Scientist: What is the target, and where does the binder sit?

Colleague: It is probable pectate lyase F from Ditylenchus dipsaci, possibly just one domain. An antibody Fv is modelled against strands and loops mostly in the first part of its sequence. The structures and binding changes all come from computation, not measurement.

Scientist: The target sequence is: MSGVKDPSDKVLQHNGGGSLTIKDFQADTIGKLYRSCGNCKTQYKRSVTLNNVKLTNVKVAVVGINSNYGDTATIKGLTLVGKKVPICEKYQGTNNNSQEPKALGDGADGKNCIYSTSDVKYQ

The starting Fv, numbered sequentially along each chain, is: VH: QVQLVQSEAEVKKPGSSVKVSCKASGGSLKNYGVSWVRQAPGQGLEWMGGINFVINLENYAQKFQGRVTITADKSTSTAYMELSSLRSEDTAVYYCARAVTLSLRHQITYLDYWGQGTLVTVSS VL: DIQMTQSPSSLSASVGDRVTITCRASQSVSIKFNWYQQKPGKAPKLLIYAASTLQSGVPSRFSGSGSGTDFTLTISSLQPEDFATYYCQQSDITTSTFGQGTKVEIK

Does light K32R damage the interface?

Colleague: No, it likely benefits binding. Lysine and arginine both only graze target N15 from CDR-L1, but light T94 gains a hydrogen bond to the N15 backbone, so the effect may be indirect. This mutant becomes the template.

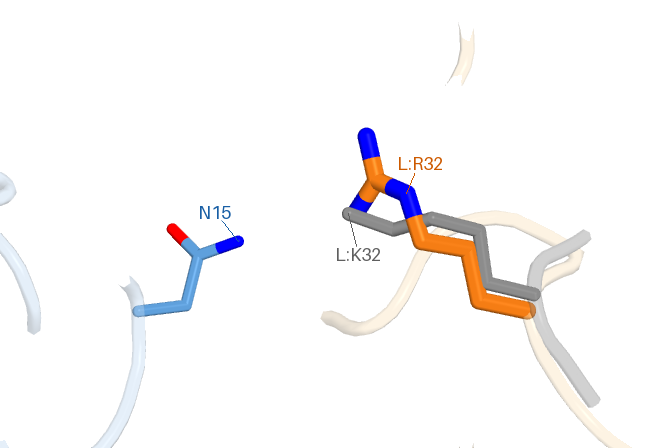
Light K32R beside target N15, with the old side chain gray, the new one orange and target residues blue. Only one of the repeated predictions is pictured each time, with dashes for its possible hydrogen bonds; the text counts only contacts that most of the models share.

Scientist: Does heavy K30R sacrifice binding strength?

Colleague: No, predicted strength is preserved. This CDR-H1 position stays positive and has no steady target contact either way. The template is unchanged.

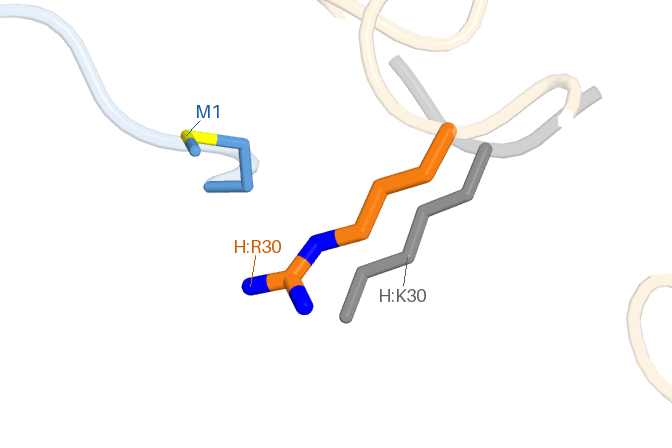
Heavy K30R with target M1.

Scientist: What would you expect from heavy V54T + heavy R105K + light Q27M?

Colleague: Probably weaker binding, so the template stays. Heavy 54 still grazes target S2, light 27 still packs against target C40, and heavy 105 loses its faint touch on target S8. Heavy E58 gains a salt bridge to target K23, but light T94 and T95 lose contacts with target N15, and heavy Q65 with target G18. No single mutation can be blamed.

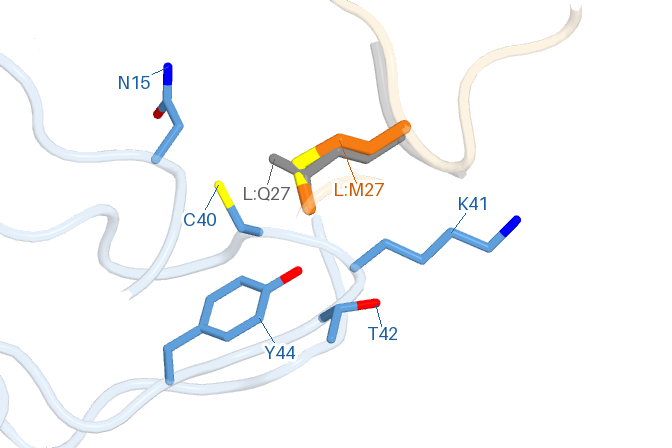
Light Q27M with target N15, C40, K41, T42 and Y44.

Scientist: Does heavy L57R + heavy N59H + light T95Y harm the interface?

Colleague: Yes, predicted binding suffers greatly, with no reliable pose, and the mutant is dropped. In the template, heavy L57 packs against target L12 and L20, heavy N59 against L20, and light T95 against target N15 and G16. Burying a charge among leucines could be costly, as could crowding from the new rings.

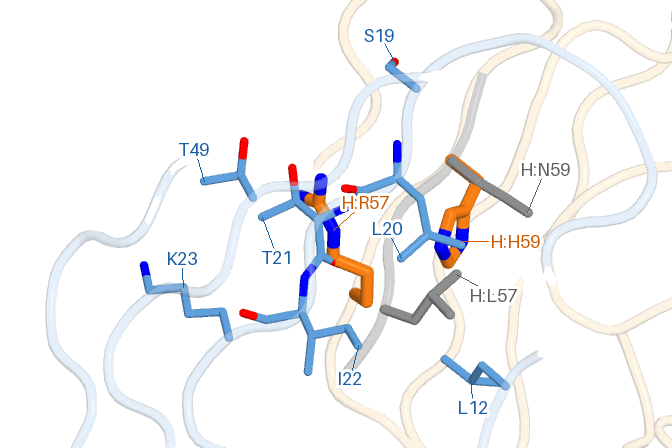
Heavy L57R and N59H laid onto the template's pose, with target L12, L20 and their neighbours.

Scientist: Does heavy N59A give up any strength?

Colleague: No, predicted strength improves, making this the template. The CDR-H2 asparagine packs against target L20, while alanine only brushes S19 and L20. A few other contacts go too, including light T94's bond to target N15. Contacts don't explain the gain, though removing a polar amide beside a leucine may help.

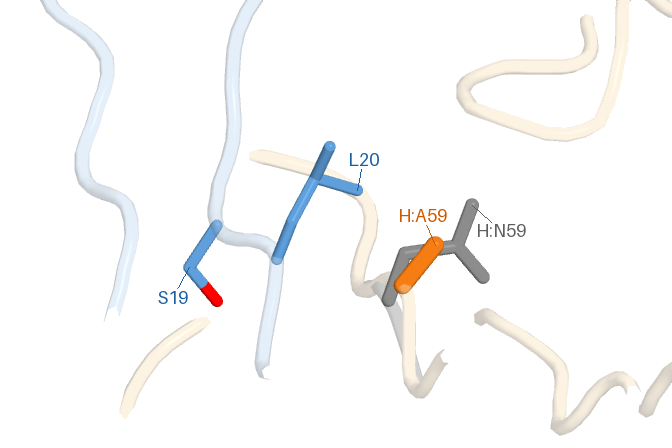
Heavy N59A with target S19 and L20.

Scientist: What would heavy E58I do to binding, if anything?

Colleague: Probably nothing, and we keep the template. Both residues make a backbone-to-backbone hydrogen bond with target T21, which needs no particular side chain.

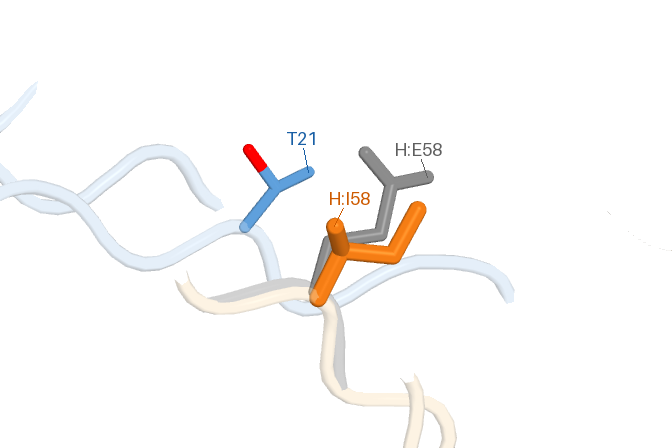
Heavy E58I with target T21.

Scientist: Is heavy I55W + heavy L57D + light D92K damaging?

Colleague: Yes, binding likely suffers badly, and no dependable pose emerges. The template, which stays, has heavy I55 against target L12 and F25, heavy L57 against L12 and L20, and light D92 hydrogen-bonded to target N15. Bulk and charge enter a hydrophobic patch while a polar contact reverses charge, and any of these could be responsible.

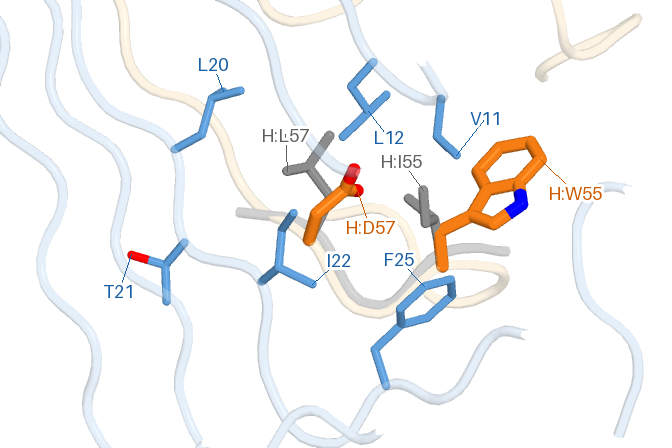
Heavy I55W and L57D laid onto the template's pose, with target L12, L20, F25 and nearby residues.

Scientist: Does heavy K30R + heavy N52F + light S91N cost strength?

Colleague: No, computed strength improves, and all three enter the template. None contacts the target steadily, before or after, but heavy N56 gains a hydrogen bond to target S2. The loops may be settling differently. K30R alone is neutral on an earlier template, and the other two are not separated.

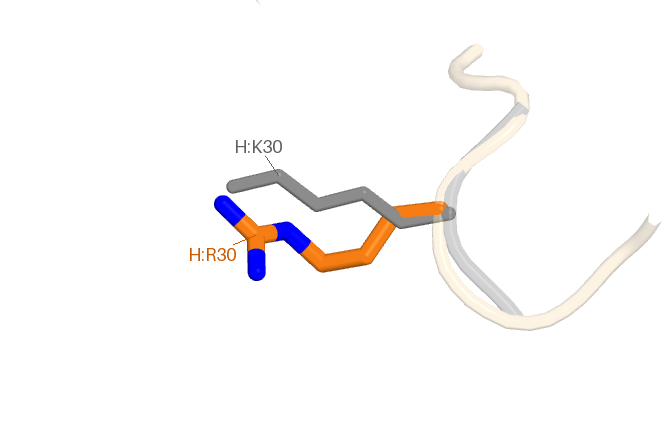
Heavy K30R, with no target residue close enough to draw.

Scientist: What do you expect of heavy Y32H + heavy T101V + light F33L?

Colleague: Probably no real change, so the template stands. Old and new side chains all lack steady target contacts. Light Q27 stops packing against target C40, apparently at little cost.

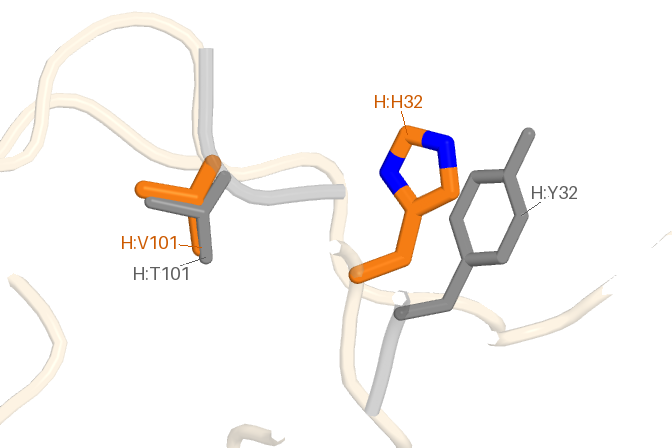
Heavy Y32H and T101V, with no target residue close enough to draw.

Scientist: Does heavy L57A hurt the interface?

Colleague: No, binding likely holds. Alanine gives up the packing against target L12 and L20, merely skimming L20, T21 and I22, and heavy N56 loses two hydrogen bonds. New contacts may compensate: light I93 with target L12, heavy E58 with T21, and heavy Q65 with S47. The template keeps leucine.

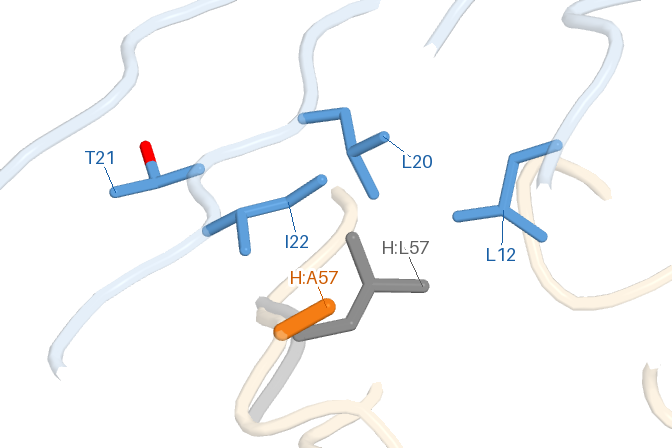
Heavy L57A with target L12, L20, T21 and I22.

Scientist: Does light T94Y sacrifice strength?

Colleague: Yes, the predicted loss is large, so threonine stays. It packs against target H14 and L20 from CDR-L3, whereas tyrosine finds no steady contact. Heavy Q107 also loses its hold on target Q13, and light T95 on G16, despite a few new contacts elsewhere. The ring seems too big for this spot.

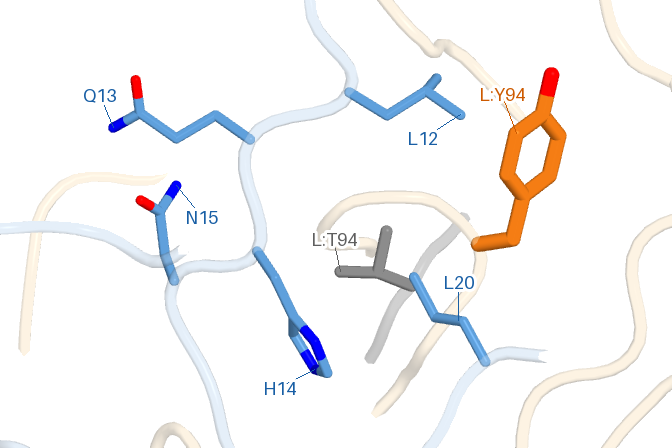
Light T94Y with target L12, Q13, H14, N15 and L20.

Scientist: How would heavy V54S + heavy N56L + light D92T affect binding?

Colleague: Probably weaken it severely, with no credible pose, so the template remains. Heavy V54 only grazes target S2, but heavy N56 hydrogen-bonds to S2 and the backbone of K23 and D24, and light D92 to target N15. Leucine's side chain cannot hydrogen-bond, a plausible but unisolated cause.

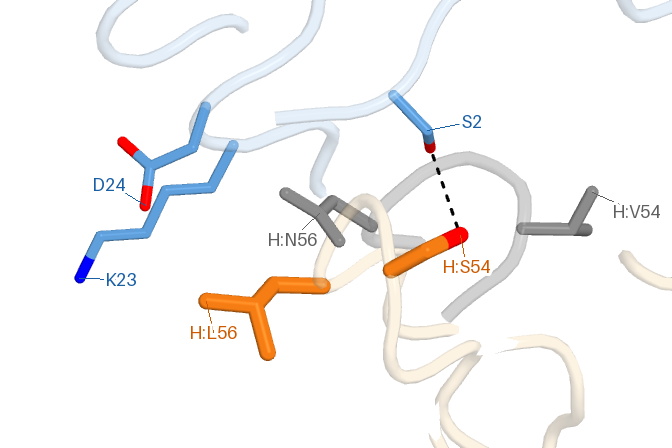
Heavy N56L and V54S with target S2, K23 and D24.

Scientist: Does heavy L57F damage the interface?

Colleague: Yes, binding likely suffers, and it is not kept. Phenylalanine retains target L12 and L20 and adds I22, while heavy N56 loses its bond to target S2. Since alanine is tolerated despite losing that bond too, the ring's bulk may be the problem.

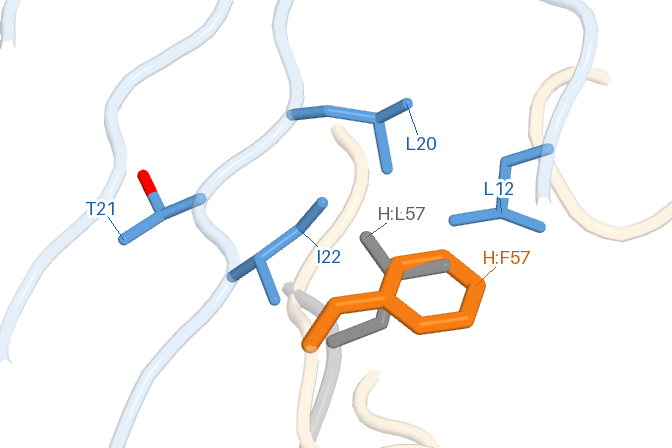
Heavy L57F with target L12, L20, T21 and I22.

Scientist: Is strength lost with heavy V54Y + heavy N56H + light T94N?

Colleague: Yes, a great deal in the prediction, and the template stays. Heavy Y54 leaves target S2, and heavy H56 only brushes target T21 through D24, without asparagine's hydrogen bonds. Light N94 still packs against target H14 and L20 and adds a bond to the Q13 backbone. That points toward the heavy mutations, without proving it.

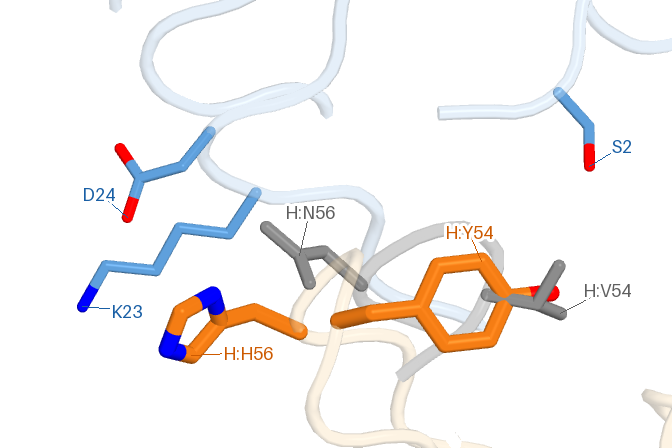
Heavy N56H and V54Y with target S2, K23 and D24.

Scientist: What would you expect from heavy T101V alone?

Colleague: Probably nothing, so it is left out. Neither of these similarly shaped CDR-H3 residues contacts the target steadily. Heavy L57 picks up target I22, and heavy N56 loses its bond to target S2, which again looks dispensable.

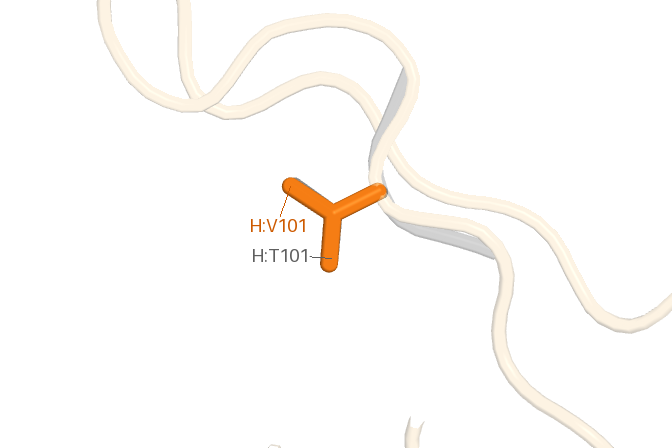
Heavy T101V, with no target residue close enough to draw.

Scientist: Which design comes out best?

Colleague: The template carrying heavy K30R + N52F + N59A and light K32R + S91N. Its modelled interface is confident, and it is predicted to bind far better than the start.

Its sequence is: VH: QVQLVQSEAEVKKPGSSVKVSCKASGGSLRNYGVSWVRQAPGQGLEWMGGIFFVINLEAYAQKFQGRVTITADKSTSTAYMELSSLRSEDTAVYYCARAVTLSLRHQITYLDYWGQGTLVTVSS VL: DIQMTQSPSSLSASVGDRVTITCRASQSVSIRFNWYQQKPGKAPKLLIYAASTLQSGVPSRFSGSGSGTDFTLTISSLQPEDFATYYCQQNDITTSTFGQGTKVEIK

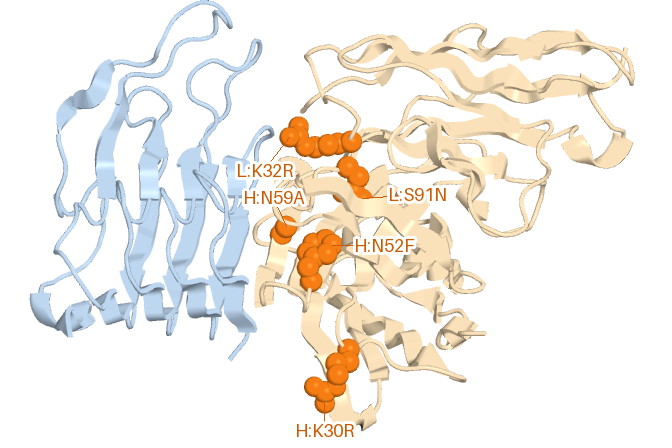
The final complex, target pale blue and binder pale orange, with side chains that differ from the start as orange spheres.

Scientist: So what does this target want from a binder?

Colleague: The predictions favor backbone pairing of heavy N56, E58 and Y60 with target K23, T21 and S19. Heavy 58 accepts either glutamate or isoleucine, whereas asparagine looks safest at heavy 56, though it is only replaced in combinations. Target L12, L20 and F25 suit aliphatic side chains: isoleucine at heavy 55, leucine or alanine at 57, and alanine at 59. Heavy Q107 holds target Q13.

In the light chain, they favor a compact residue at 94 against target H14 and L20, and arginine over lysine at 32. Light D92 bonds to target N15, and the backbone of light D1 and I2 to target Y44. Avoid aromatic rings at light 94 and heavy 57 and, less certainly, charge at heavy 57 or losing the heavy N56 amide.